The binder covered a largely hydrophobic patch of strands and neighbouring loops on its target, the autoproteolytic subunit of the translesion error-prone DNA polymerase V. All structures and outcomes here came from a structural model, so they are plausible predictions that no experiment has checked.

Target sequence: MIPLFMNTIKAGFPSPATDYIESDLDFNKYLVHNKAATYAVRAQGDSMINAGILPGDIMIIDRSITPKSNDIIIASLDKEFTVKRFIKKGNDFFLYPENPNYPIIDITTSDDFIIWGVVTFTIHNFRGDK

Starting binder: MFEELREFIEEAQDLDLEEAVEEFEELAEELEIEIEKEEFPDGAIQYQVTKNGESALAMFAVSDGKTFLALLPPEINI

This is the structural model for those sequences.
Amino acid sequence: MIPLFMNTIKAGFPSPATDYIESDLDFNKYLVHNKAATYAVRAQGDSMINAGILPGDIMIIDRSITPKSNDIIIASLDKEFTVKRFIKKGNDFFLYPENPNYPIIDITTSDDFIIWGVVTFTIHNFRGDK
Amino acid sequence: MFEELREFIEEAQDLDLEEAVEEFEELAEELEIEIEKEEFPDGAIQYQVTKNGESALAMFAVSDGKTFLALLPPEINI
Repeated sequence: MIPLFMNTIKAGFPSPATDYIESDLDFNKYLVHNKAATYAVRAQGDSMINAGILPGDIMIIDRSITPKSNDIIIASLDKEFTVKRFIKKGNDFFLYPENPNYPIIDITTSDDFIIWGVVTFTIHNFRGDK
Repeated sequence: MFEELREFIEEAQDLDLEEAVEEFEELAEELEIEIEKEEFPDGAIQYQVTKNGESALAMFAVSDGKTFLALLPPEINI
């Protein structure tokens, strides 16, 4: 547990003071909703850089979340893993990179596509995790 | 460990889920790999695997009557 300092005003308590609200941060509780369904994997490459997933980041993935349109997902496509934004348009399904240098992939009729979880967090180490 | 498991995953693609699980657990015992099994409400099965500081995640699922097996390394190219 570590202290978390927040600048919030709680409902039902009108206070004229702008006090920082201290609470304890439990990383397991914050990052992990379902421990058995949650795992971490490190990203290489930059196909999701505009979503804030940088090369070297640790992604937190929760398999207990039902994927919906606009979620960032980890999936296998033709036996290769990828991480992309999942987009549903009517009855059609697409994988969007968050980098214009990469193609949009139409997966509507893909025979070998499995979603393995929803990416809920990314963790970037600014001091280098070499 | 990872190469042996990857080869298993590739060879086991035609097995049904129960066969794949049985063969996987036999292989893990043979190779002295530590496993932690989790079963999910959708019928998927997850194995956290470790040996000699090496780790991976083996995931087994059924979709539309077809068994899908994946071995997730600790790092992927996105």

At the start, the binder's four-stranded sheet lay against the target's aromatic Y39, F81 and W116. Its C-terminal tail formed backbone hydrogen bonds with target R42 and Q44. Each step made one or more mutations in the binder, working from the running best.

## Step 1: I76L

I76L left predicted affinity about level and was not kept. In the tail, leucine preserved the backbone bonds and the contacts with target I74 and F81, but lost those with V41 and M59. The model apparently tolerated this change of hydrophobic shape.

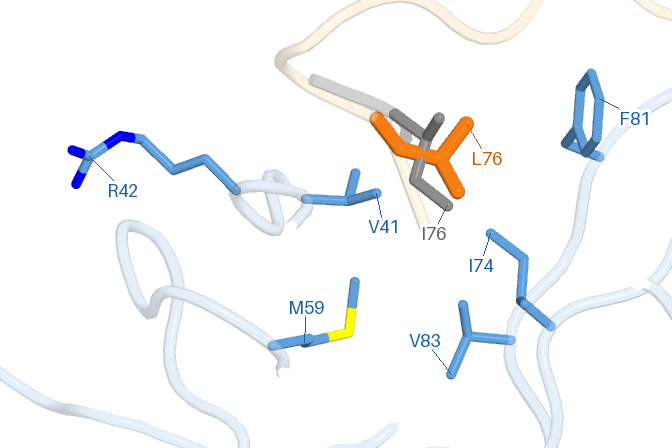
I76L beside target V41, M59, I74 and F81, with the old side chain gray, the new one orange and target residues blue. Dashes in these pictures mark polar contacts in a single prediction; only those that persist from model to model count as bonds in the text.

## Step 2: F68P and L72I

With F68P and L72I, the modelled interaction was about as strong, and the running best stayed. Both sat on the binder's fourth strand. Proline kept target I114 and W116 but lost D112, while isoleucine traded target V41 and I74 for W116. Enough hydrophobic contact may have survived to compensate.

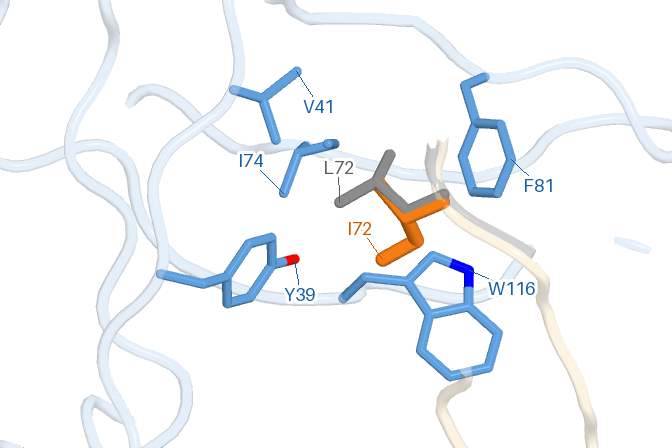
L72I among target Y39, V41, I74, F81 and W116.

## Step 3: A44K and A70L

A44K with A70L performed much like the running best in silico, and neither was retained. The lysine reached target R63 and W116, and the leucine added target K79 to alanine's contacts with F81 and W116. Extra contact brought no net benefit.

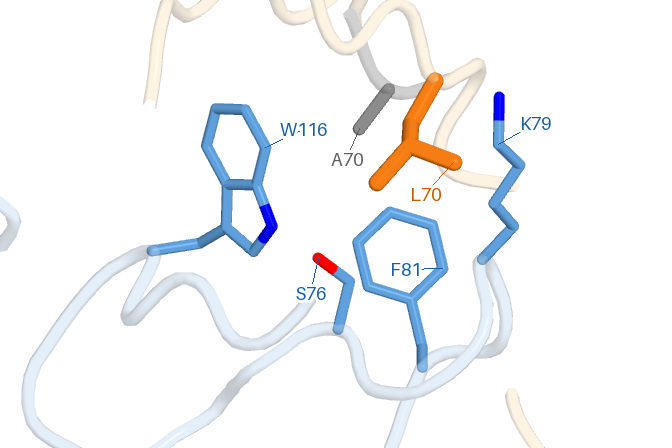
A70L near target K79, F81 and W116.

## Step 4: Q46F and I76V

Q46F and I76V raised predicted affinity, giving a new running best. On the binder's second strand, glutamine's hydrogen bond to the target A36 backbone gave way to a ring resting against target Y39, R63 and W116. Aromatic rings pack well with one another and with arginine, which may explain the gain, although the mutations were not separated. The smaller valine held target V41, I74 and the backbone bonds, but lost M59 and F81.

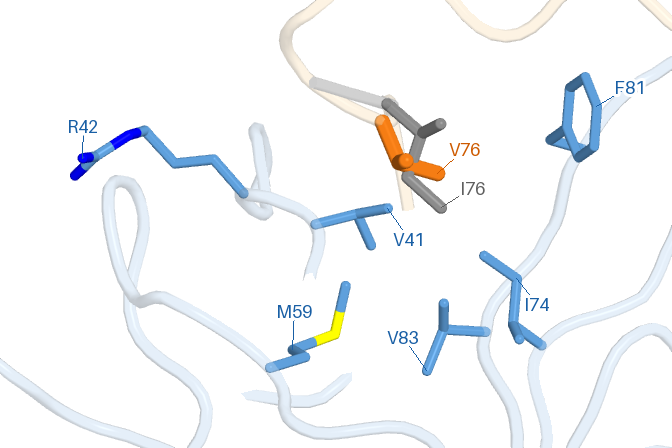
I76V with target V41, M59, I74 and F81.

## Step 5: F40Y, F46H and F60L

After F40Y, F46H and F60L, the modelled interaction got far weaker, and all were discarded. Binder F40 and F46 had together covered target A37, Y39, R63 and W116, whereas their replacements only grazed K35 and A36. Binder position 60 had little contact to lose. The more polar rings probably suited this patch poorly.

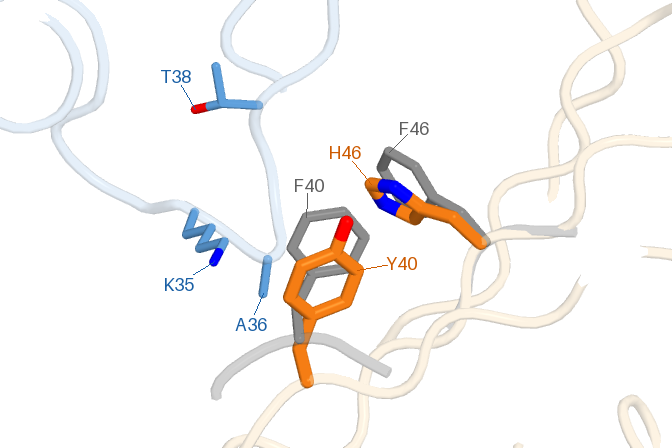
F40Y and F46H near target K35, A36 and T38, with the old binder laid onto the new pose.

## Step 6: F40Y and E75W

The pair F40Y and E75W underperformed in silico and was dropped. Tyrosine hydrogen-bonded to the target A36 backbone but left Y39 and R63, and neighbouring binder P41 lost its packing. In the tail, tryptophan spread beyond target R42 to A43, Q44 and G56. Either mutation could have been costly.

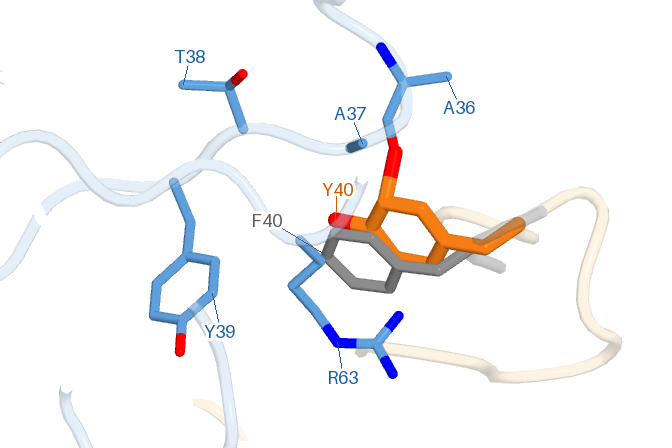
F40Y beside target A36, A37, Y39 and R63.

## Step 7: F46W and K66V

F46W and K66V made the design less likely to bind, by the model, so the running best stood. The larger ring gained target A37 but lost W116, and binder F40 came away from target Y39. Binder position 66 had no lasting contact before or after, which suggests that tryptophan's fit was the problem.

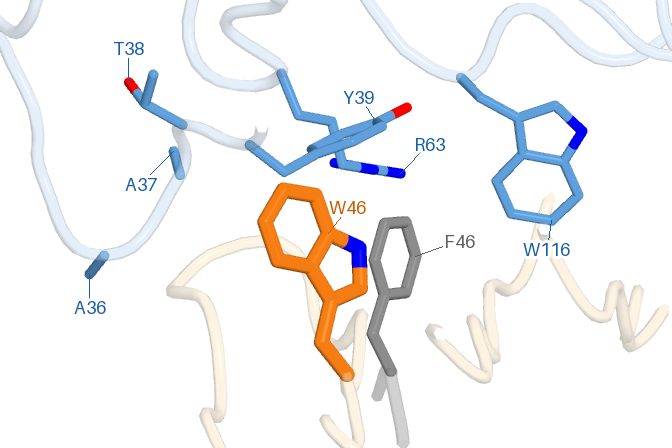
F46W among target A37, Y39, R63 and W116.

## Step 8: F40M and A61E

With F40M and A61E, predicted affinity fell, and both were set aside. Methionine kept target A37 and R63 but missed Y39. On the binder's third strand, glutamate formed a salt bridge with target R63 while still lying against W116. Losing a ring, or partly burying a charge, may have outweighed that bridge.

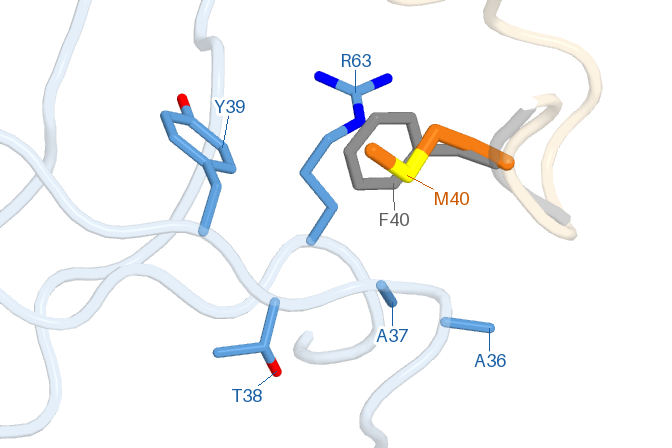
F40M near target A37, Y39 and R63.

## Step 9: E75W

E75W alone weakened the modelled interaction and was not adopted. Tryptophan added target Q44 to the existing R42 contact, while binder F68 lost target W116. Removing a negative charge beside an arginine may have cost more than the added packing returned.

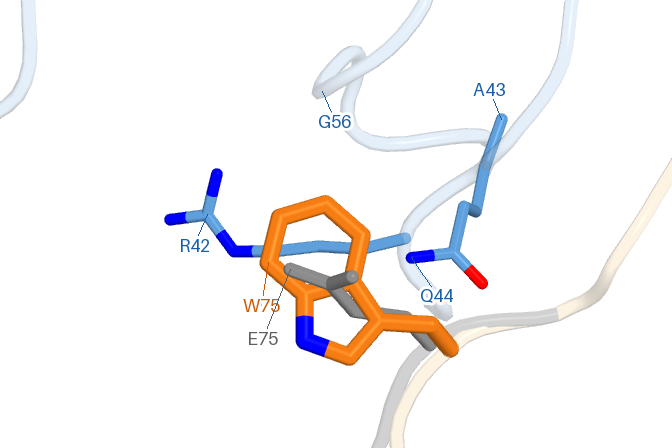
E75W beside target R42, A43, Q44 and G56.

## Step 10: E38F, V49S and E75W

When E38F and V49S accompanied E75W, predicted affinity rose sharply, and this became the running best. Tryptophan met target R42 and Q44, just as it had alone. The difference therefore seemed to come from E38F, V49S or both, yet neither binder strand position made steady contact with the target. The contacts did not explain this gain.

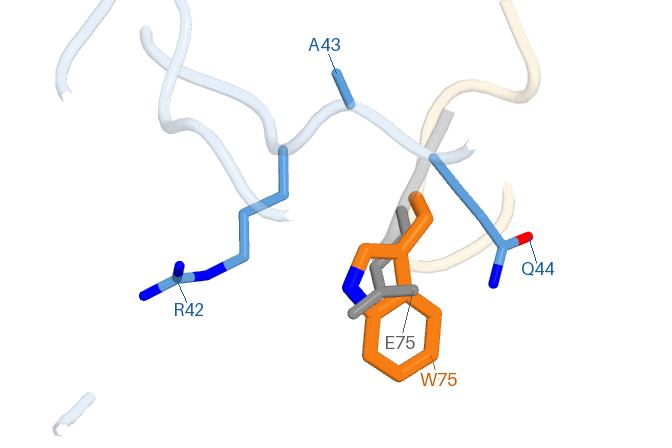
E75W with target R42, A43 and Q44.

## Step 11: A44S and L71R

A44S with L71R underperformed badly in silico and was rejected. Before and after, these positions only brushed target R63 and F81, respectively. Binder F68 lost target W116, perhaps reflecting a disturbed sheet, but the size of the drop remained unexplained.

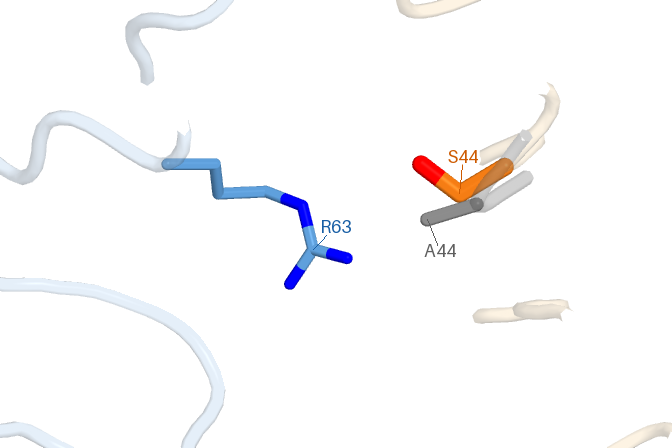
A44S near target R63.

## Step 12: A70G

A70G strengthened the modelled interaction and was carried forward. Alanine had rested on target F81 and W116, which glycine hardly reached, and binder L72 lost target V41. Removing the methyl group might have let the sheet settle differently, though the contacts gave no clear reason and leucine had been tolerated in step 3.

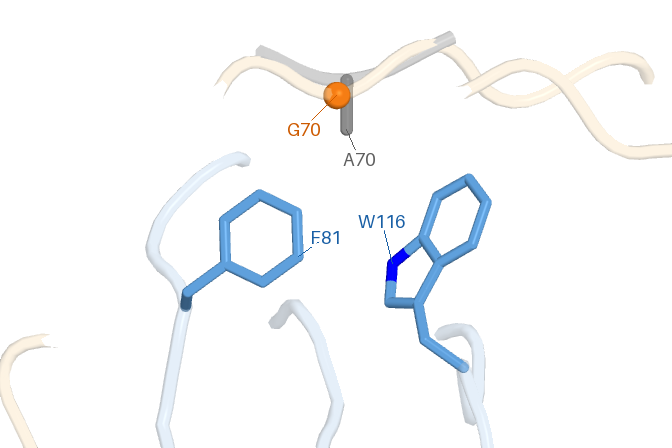
A70G facing target F81 and W116.

## Step 13: L69I and G70F

L69I and G70F left the design far less likely to bind, by the model, and were discarded. Binder position 69 had been marginal to the interface. Phenylalanine pressed against target S76, K79, F81 and W116, while binder Q13, S63 and K66 lost contacts with target K79, I114 and D111, respectively. The rigid ring may have propped the surfaces apart.

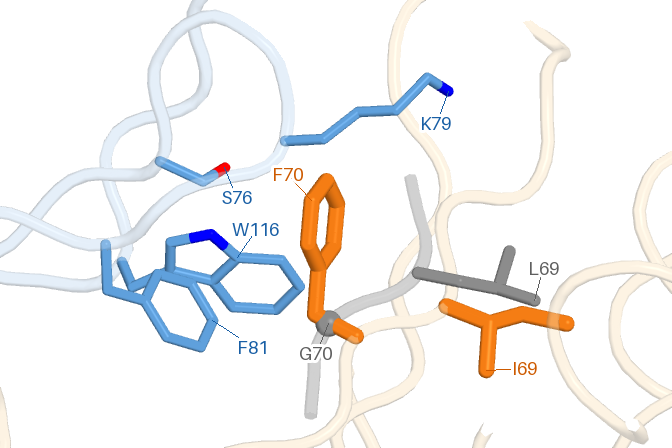
G70F and L69I with target S76, K79, F81 and W116.

## Step 14: I78R

On making I78R, predicted affinity fell steeply, so isoleucine stayed. It had nestled among target A43, G45, M48 and V83, with backbone bonds to Q44 and S47. Arginine found no stable contact, and binder V76 lost its backbone bonds too. A long, charged side chain apparently could not anchor the tail in this hydrophobic site.

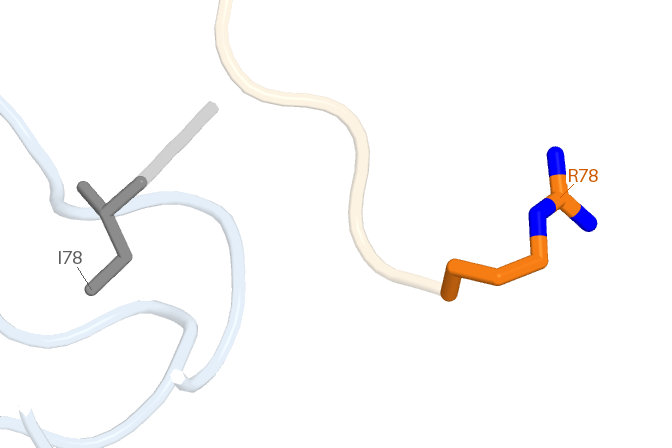
I78R, with the old binder laid onto the new pose and no target residue near enough to draw.

## Step 15: D42E and N77S

D42E and N77S produced a weaker modelled interaction and were not kept. In a binder loop, aspartate had formed a salt bridge with target R63. Glutamate lost it despite having the same charge, suggesting that length mattered. Binder position 77 only skimmed the target in either form.

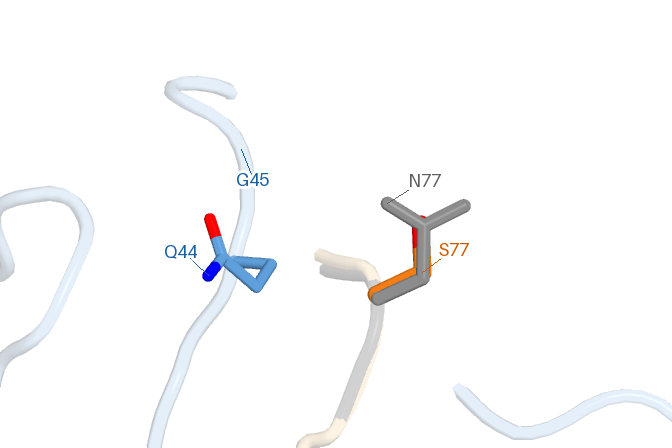
N77S beside target Q44 and G45.

## Step 16: F46M and V76P

F46M with V76P greatly underperformed in silico, leaving the running best unchanged. Methionine retained target Y39 but lost W116. Proline gave up valine's packing on target V41, M59 and I74 and its backbone bonds to R42 and Q44. Proline has no backbone NH to donate, which probably helped unpair the tail, though F46M may also have contributed.

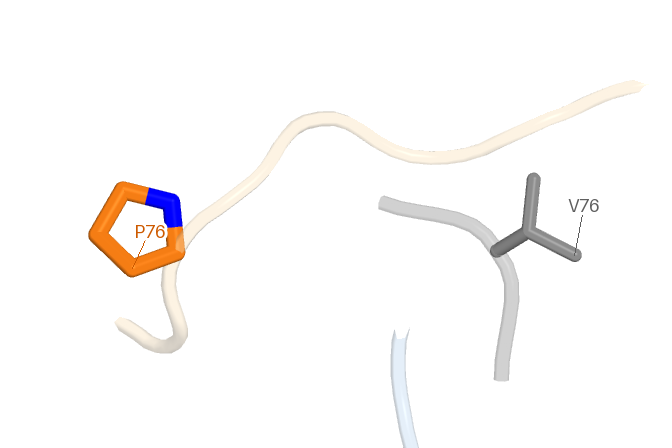
V76P, with the old binder laid onto the new pose and no target residue within drawing range.

## What the target wanted

The overall best came from step 12 and carried E38F, Q46F, V49S, A70G, E75W and I76V. It far outperformed the start in silico, with a confidently predicted interface.

Final binder: MFEELREFIEEAQDLDLEEAVEEFEELAEELEIEIEKFEFPDGAIFYQSTKNGESALAMFAVSDGKTFLGLLPPWVNI

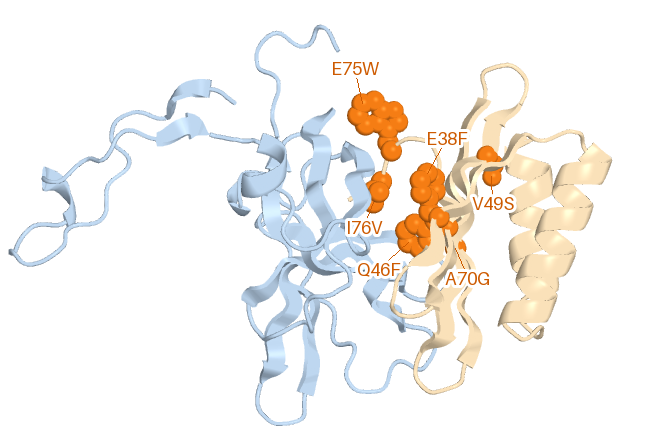
The final complex, with the target pale blue, the binder pale orange and the side chains changed from the start as orange spheres.

On the binder's sheet, the predictions favored phenylalanines at 40 and 46, covering target Y39, R63 and W116 between them. Hydrophobic binder M59, A61, F68 and L72 covered the area around target F81 and W116, with glycine preferred at 70, and the short, acidic binder D42 paired with target R63. In the tail, the predictions favored aliphatic side chains at 76 and 78 and a backbone free to bond with target R42 and Q44. Binder W75 was favored only in company with F38 and S49.

The model argued most directly against arginine at binder position 78. With less certainty, because the mutations came in groups, it also disfavored proline at 76, phenylalanine at 70, charges at 61 or 71, and the replacements tried for F40, D42 and F46.